A protein surface that mixes charged, polar and greasy side chains poses a matching problem: a binder must cover the greasy patches without burying a polar group that has no partner. Here the target is an HTH hxlR-type domain-containing protein from Bacillales, possibly just one domain of it, and the binder is a nanobody.

Target: MIELKKADLSCPFTAAQKVLSGKWSFMIIFHLKDGPIRFNELLRKFDGLTHASLTKQLKQLESFQIIHREVYNQVPPKVEYSLTDLGKKLYPMINVLTEWGSEYIENCKIN

Starting nanobody: QVQLQESGGGLVQAGGSLRLSCAASGNSVLDDLMGWYRQAPGKEREFVAAIVDDGTAYYADSVKGRFTISRDNAKNTVYLQMNSLKPEDTAVYYCASDDGDYWGQGTQVTVSS

The predicted pose of the binder on its target:
């Protein structure tokens, strides 16, 4: 699990980079923007992501308070993952990243 | 895909006990939510018990106080301890991941009177 050191908290970009450093962090946040989702439903949105890898990255994002894991006390129970209020503040960045990605793809077609 | 294999079923007299095991195989690990379901002949599959990663357990009313679900994440195994068995508990017992997306092949439990 990646940890933030005291020095990391003195630089906003370093803190953000470490919080978002997981291989799949951006894609997980992207797929959570539409609301709560169950583990296997989220896993099915990825090609090549293993169950173990998703578990690890969800736990890391939860430890940074970017996502929330909710256990609904019902029979049978339900477990869902969603963005926290802090995690939702990443929506503008996700949108900008998507726009940049579209430009990059268009550039690949020309070059 | 998670591959689940149940074991531990068999024939037991009423009042007896059995312990079922469910192992995840291959490169799979247990899901955050794991559960046991059962299906008696001519009946729909019904919920028995579930356990989340933190150890919190849930039970159908018909088995509360008699059955105990547990998990060992290091061994990728879920257990169902069944005590005070009744003929009504006779069924094929299935291990399931998450909201029932993945099932094992099932293990037969037969409780004779």
């Amino acid at each position: 699990m990646i940890e933030l050191k005291k020095a990391d908290l003195s630089c906003p970009f370093t803190a953000a980079q470490k919080v978002l450093s997981g291989k799949w962090s951006f894609m997980i946040i992207f797929h959570l923007k539409d609301g709560p989702i169950r583990f296997n439903e989220l896993l099915r949105k990825f090609d090549g992501l293993t169950h173990a890898s998703l578990t690890k990255q969800l736990k890391q994002l939860e430890s940074f308070q970017i996502i929330h894991r909710e256990v609904y006390n019902q029979v049978p129970p339900k477990v869902e993952y969603s963005l926290t209020d802090l995690g939702k503040k990443l929506y503008p960045m996700i949108n900008v990243l998507t726009e940049w990605g579209s430009e990059y793809i268009e550039n690949c077609k020309i070059n | 895909q998670v591959q689940l294999q149940e074991s531990g079923g068999g024939l037991v007299q009423a009042g007896g006990s059995l312990r079922l095991s469910c192992a995840a195989s291959g490169n799979s690990v247990l899901d955050d939510l794991m559960g046991w379901y059962r299906q008696a002949p001519g009946k729909e599959r019904e919920f028995v018990a579930a356990i989340v990663d933190d150890g919190t357990a849930y039970y159908a009313d018909s088995v509360k106080g008699r059955f105990t679900i547990s998990r060992d994440n290091a061994k990728n195994t879920v257990y169902l301890q069944m005590n005070s068995l009744k003929p009504e508990d006779t069924a094929v017992y299935y291990c399931a991941s998450d909201d029932g997306d993945y099932w094992g092949q099932g293990t037969q439990v037969t409780v004779s009177s």

All structures and effects come from comparing computed models, and none has been measured. Residues are numbered sequentially along each chain, not by an antibody scheme. Each mutant is made from the running best and compared with it, and only improvements carry forward.

## Mutant 1

Problem: The starting nanobody has no reliable placement on the target, so its contacts are unknown. What does V29G + Y58F, in CDR1 and CDR2, do?

Solution: The modelled interface improves, and both mutations carry forward. G29 grazes target H51, while F58 rests against target V71, N73 and P77. Glycine may free the loop and phenylalanine may suit this largely nonpolar patch, but their effects cannot be separated.

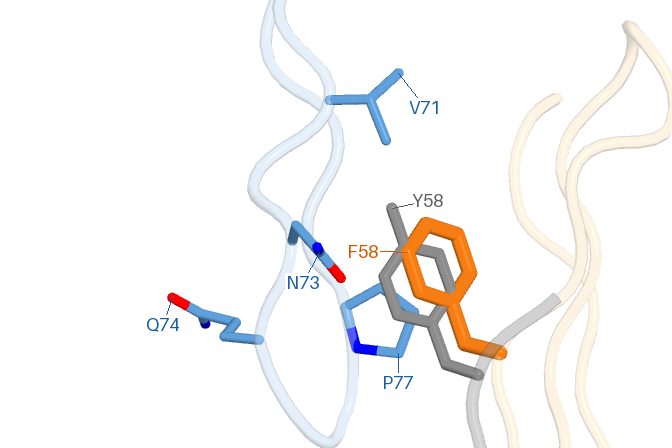
Y58F near target V71, N73 and P77, with the old side chain gray, the new one orange and target residues blue. Here and below, any dashes link polar atoms that lie close in one sampled model; some don't hold up in repeat predictions, and the text doesn't count them.

## Mutant 2

Problem: CDR1's L30 brushes target H51, and F58 covers target V71, N73 and P77. How does L30M + F58Y fare?

Solution: The modelled interface deteriorates, and the placement becomes uncertain. Tyrosine's returning hydroxyl may suit the patch poorly, though methionine could also be responsible.

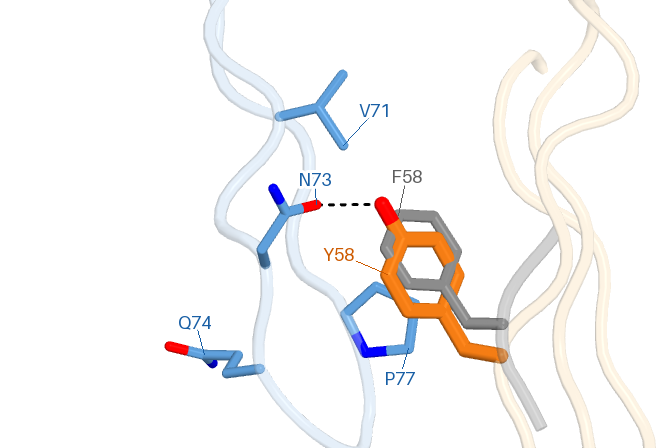
F58Y beside target V71, N73 and P77.

## Mutant 3

Problem: CDR1's L33 lies against target P77, and CDR3's D101 forms a salt bridge with target R44. What follows from L33Y + D101H?

Solution: A sharp deterioration of the modelled interface follows, leaving no dependable pose. Tyrosine may crowd the proline, and mostly neutral histidine cannot replace aspartate's charge.

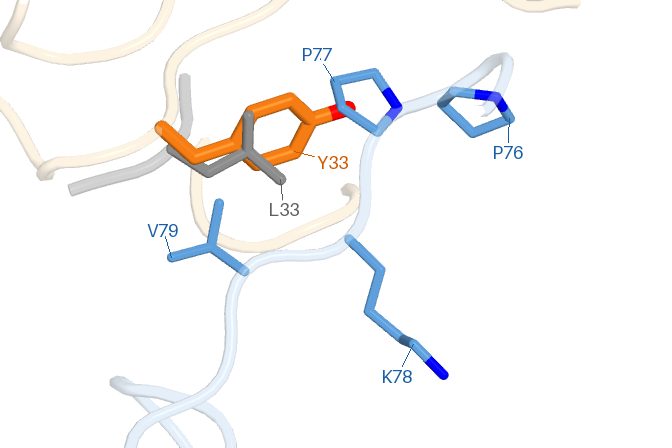
L33Y beside target P77, K78 and V79.

## Mutant 4

Problem: CDR2's T56 makes no consistent contact with the target. What does T56I do?

Solution: It improves the modelled interface and joins the running best. Isoleucine has no consistent contact either, so contacts do not explain the gain.

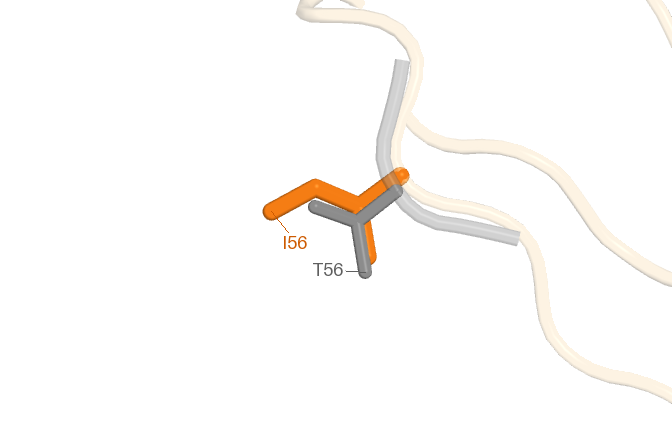
T56I, with no target residue close enough to draw.

## Mutant 5

Problem: CDR1's D31 hydrogen-bonds to target N40 and H51, and CDR2's A50 sits against target P77. What comes of D31F + A50N?

Solution: The modelled interface deteriorates greatly, and no placement is trustworthy. Phenylalanine cannot make aspartate's hydrogen bonds, while asparagine brings a larger, polar group to the proline. Either could be costly.

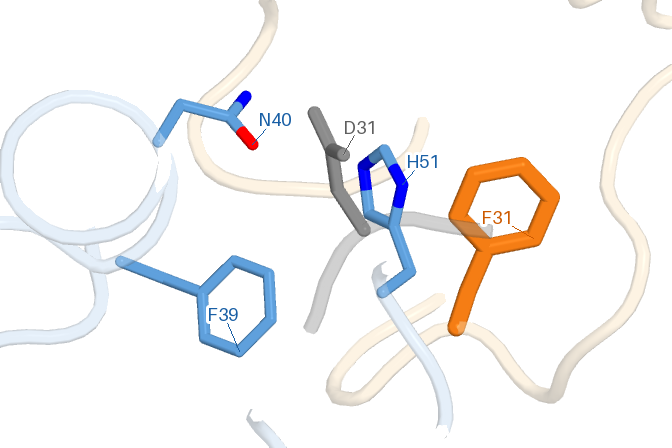
D31F near target F39, N40 and H51.

## Mutant 6

Problem: CDR1's D32 pairs with target R69 and both touches and hydrogen-bonds to target Y81. CDR3's Y102 skims target N40. How does D32R + Y102L compare?

Solution: With the pose now unresolved, the modelled interface deteriorates severely. Putting a positive charge beside target R69 plausibly causes repulsion, although Y102L may contribute.

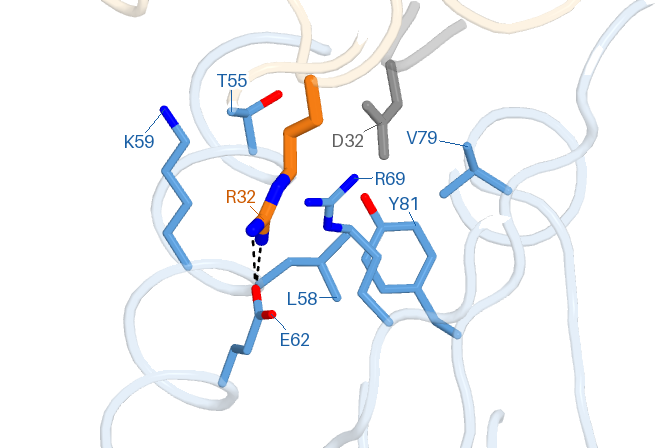
D32R near target K59, R69 and Y81.

## Mutant 7

Problem: D31 hydrogen-bonds to target N40 and H51, and D101 pairs with target R44. What happens with D31I + D101L?

Solution: The modelled interface deteriorates as the nanobody shifts. I31 touches target H51, L101 meets target F39 and N40, and binder V2 and S28 gain contacts around target H51. These apparently fail to repay the lost polar bonds, which include binder D54's salt bridge to target R69.

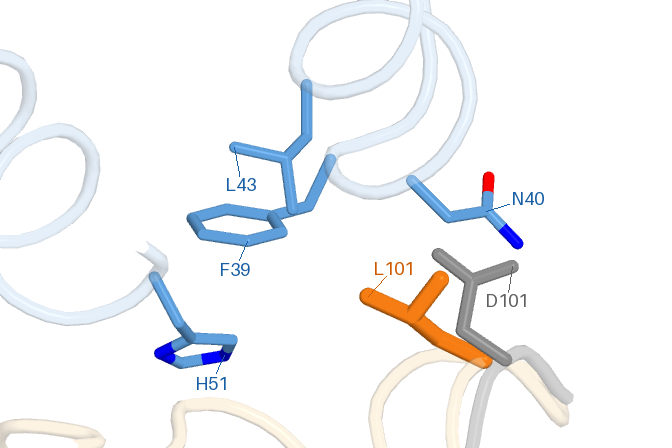
D101L near target F39, N40 and H51, with the old binder laid onto the new pose.

## Mutant 8

Problem: CDR2's V52 lightly touches target R69, V71 and V79, while CDR3's G100 has no lasting contact. What is the effect of V52T + G100L?

Solution: An improvement in the modelled interface makes this the running best. The mutated positions' contacts are unchanged, so the benefit may be indirect. Binder L33 now reaches target V79, D98 hydrogen-bonds to target F39's backbone, and D31 trades its hydrogen bond with target N40 for packing.

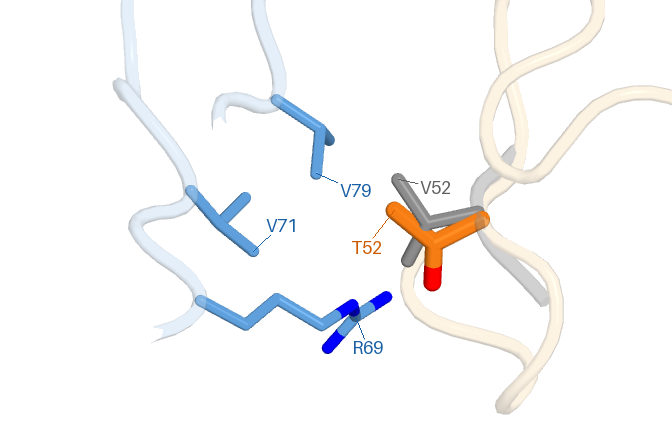
V52T near target R69, V71 and V79.

## Mutant 9

Problem: CDR1's S28 grazes target H51. CDR3's D98 makes hydrogen bonds involving the backbone with target R38 and F39. Where does S28T + D98Y lead?

Solution: The modelled interface deteriorates drastically and loses its defined pose. Tyrosine may be too bulky to approach the target backbone as aspartate does, but S28T is not ruled out.

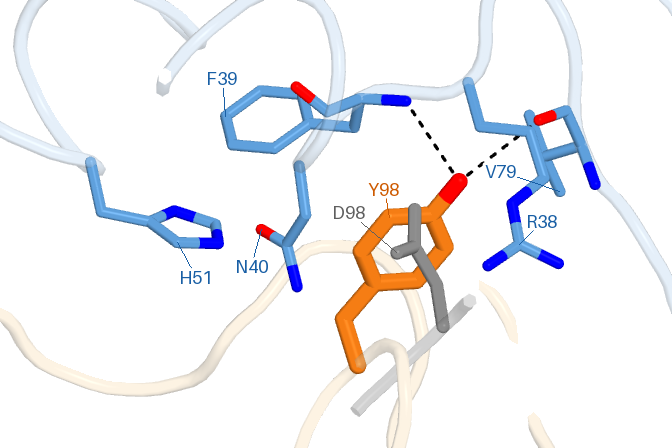
D98Y near target R38, F39 and N40.

## Mutant 10

Problem: G29 now makes a backbone hydrogen bond with target H51. What does G29E change?

Solution: This single mutation makes the modelled interface deteriorate steeply. E29 contacts target A52, but the H51 bond disappears. Despite new polar contacts from binder D31 and D98, D31 stops nestling against target F39 and N40, suggesting that the added side chain displaces the loop.

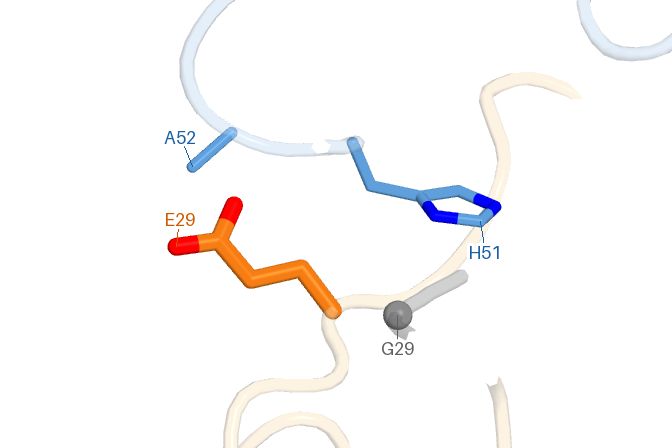
G29E beside target H51 and A52.

## Mutant 11

Problem: L33 lies along target P77, K78 and V79, and CDR2's D54 pairs with target R69. How does L33F + D54N do?

Solution: The modelled interface deteriorates heavily, with no credible placement left. A rigid ring may fit worse than leucine, and asparagine lacks the charge for a salt bridge.

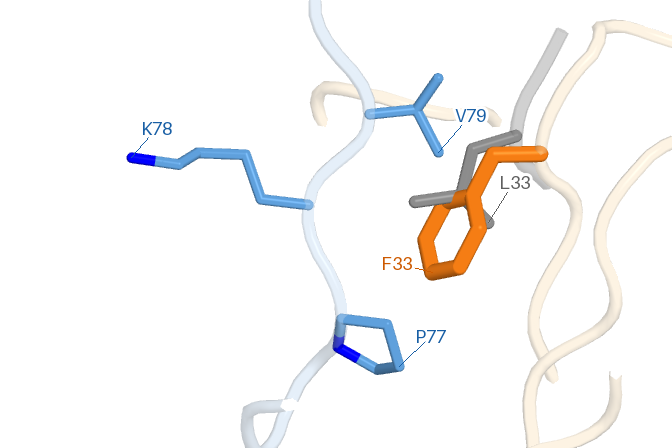
L33F beside target P77, K78 and V79.

## Mutant 12

Problem: D31 touches target F39 and N40 and hydrogen-bonds to target H51, while D101 pairs with target R44. What about D31I + D101A?

Solution: The deterioration of the modelled interface is large. I31 touches target H51, A101 touches target N40, and binder V2 and S28 gain contacts much as in mutant 7. Binder G29 and D98 lose backbone hydrogen bonds. Removing both acids again seems to unseat the nanobody.

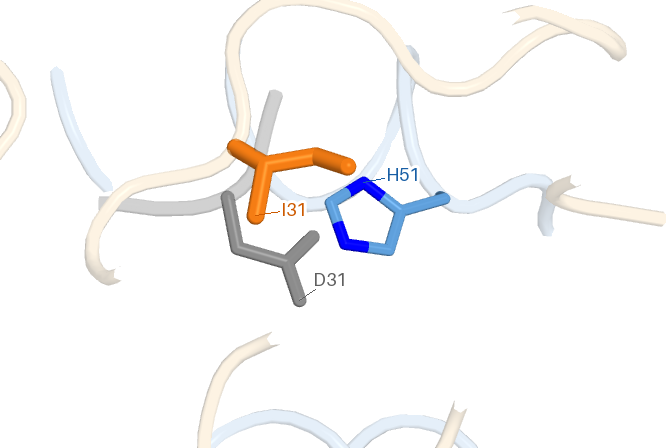
D31I near target H51, with the old binder laid onto the new pose.

## Mutant 13

Problem: D31 sits among target F39, N40 and H51. What does D31W alone do?

Solution: The modelled interface deteriorates. W31 leans on target F39 and H51 and hydrogen-bonds to N40, but the hydrogen bond to H51 goes, as does binder D98's bond to target F39. A large ring seems a poor substitute for a compact acid.

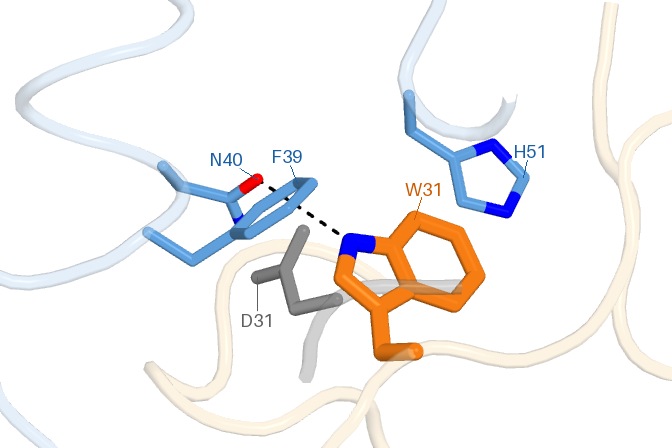
D31W among target F39, N40 and H51.

## Mutant 14

Problem: L33 covers target P77, K78 and V79, and Y102 rests on target N40. What results from L33Q + Y102V?

Solution: The modelled interface deteriorates dramatically, and the pose is again uncertain. Glutamine may be too polar for this patch, and valine too short to reach target N40.

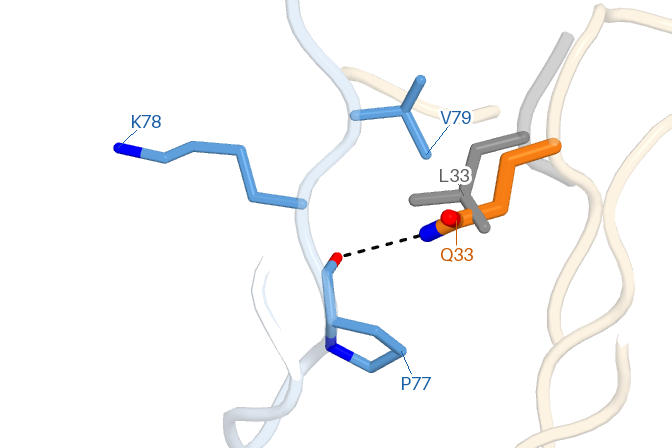
L33Q beside target P77, K78 and V79.

## Mutant 15

Problem: D31 contacts target F39 and N40 and hydrogen-bonds to target H51. How does the similarly shaped, neutral side chain of D31N fare?

Solution: Here the modelled interface deteriorates, even though N31 touches target F39 and hydrogen-bonds to N40 and H51. Every replacement tried here removes the negative charge, which may therefore matter even without a salt bridge.

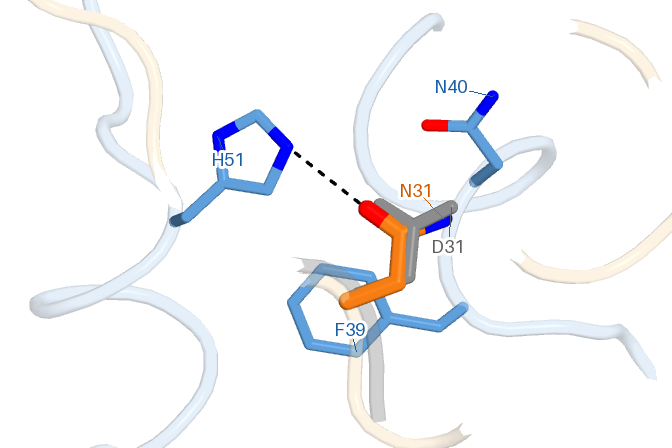
D31N among target F39, N40 and H51.

## Mutant 16

Problem: G29 bonds through the backbone to target H51. What is the effect of G29S?

Solution: Even this small addition makes the modelled interface deteriorate sharply. S29 touches target A52 and hydrogen-bonds to its backbone, but the H51 bond is lost, and binder D31 and D32 leave target F39. As with glutamate, a side chain here appears to shift CDR1.

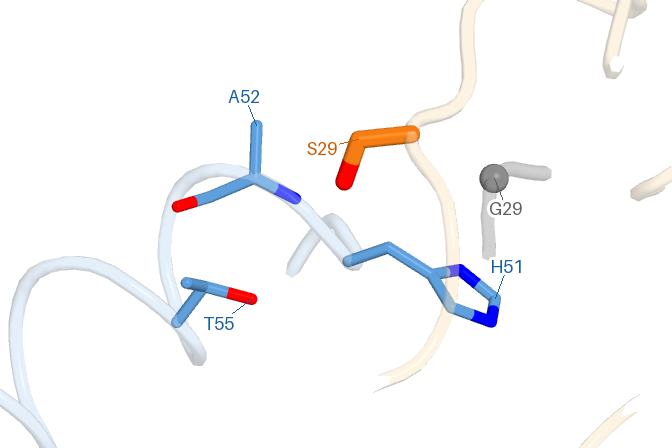
G29S near target H51, A52 and T55.

## What the target wants

The best design is mutant 8, carrying V29G + V52T + T56I + Y58F + G100L. Its modelled interface is greatly improved over the start, though predicted with only moderate confidence.

Final nanobody: QVQLQESGGGLVQAGGSLRLSCAASGNSGLDDLMGWYRQAPGKEREFVAAITDDGIAFYADSVKGRFTISRDNAKNTVYLQMNSLKPEDTAVYYCASDDLDYWGQGTQVTVSS

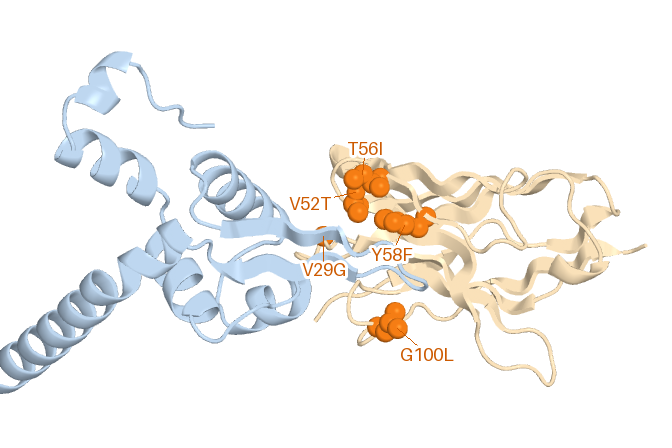
The final complex, with the target pale blue, the binder pale orange and side chains that differ from the start as orange spheres.

The predictions favor acids facing the target's positive charges: binder D32 and D54 at target R69, D53 at target K59, and D99 and D101 at target R44. They also favor nonpolar cover for target V71 and the V75 to V79 stretch, supplied by binder L33, F47, A50 and F58. Around target R38, F39, N40 and H51, binder D31 and D98 provide hydrogen bonds, Y102 adds packing, and G29 allows a close backbone approach.

The clearest things to avoid, shown by single mutations, are a side chain at binder position 29 and the loss of aspartate at 31. Paired mutations suggest, less firmly, keeping the other acids and avoiding aromatic or polar replacements for L33. I56, and T52 together with L100, are favored without a direct contact to explain why.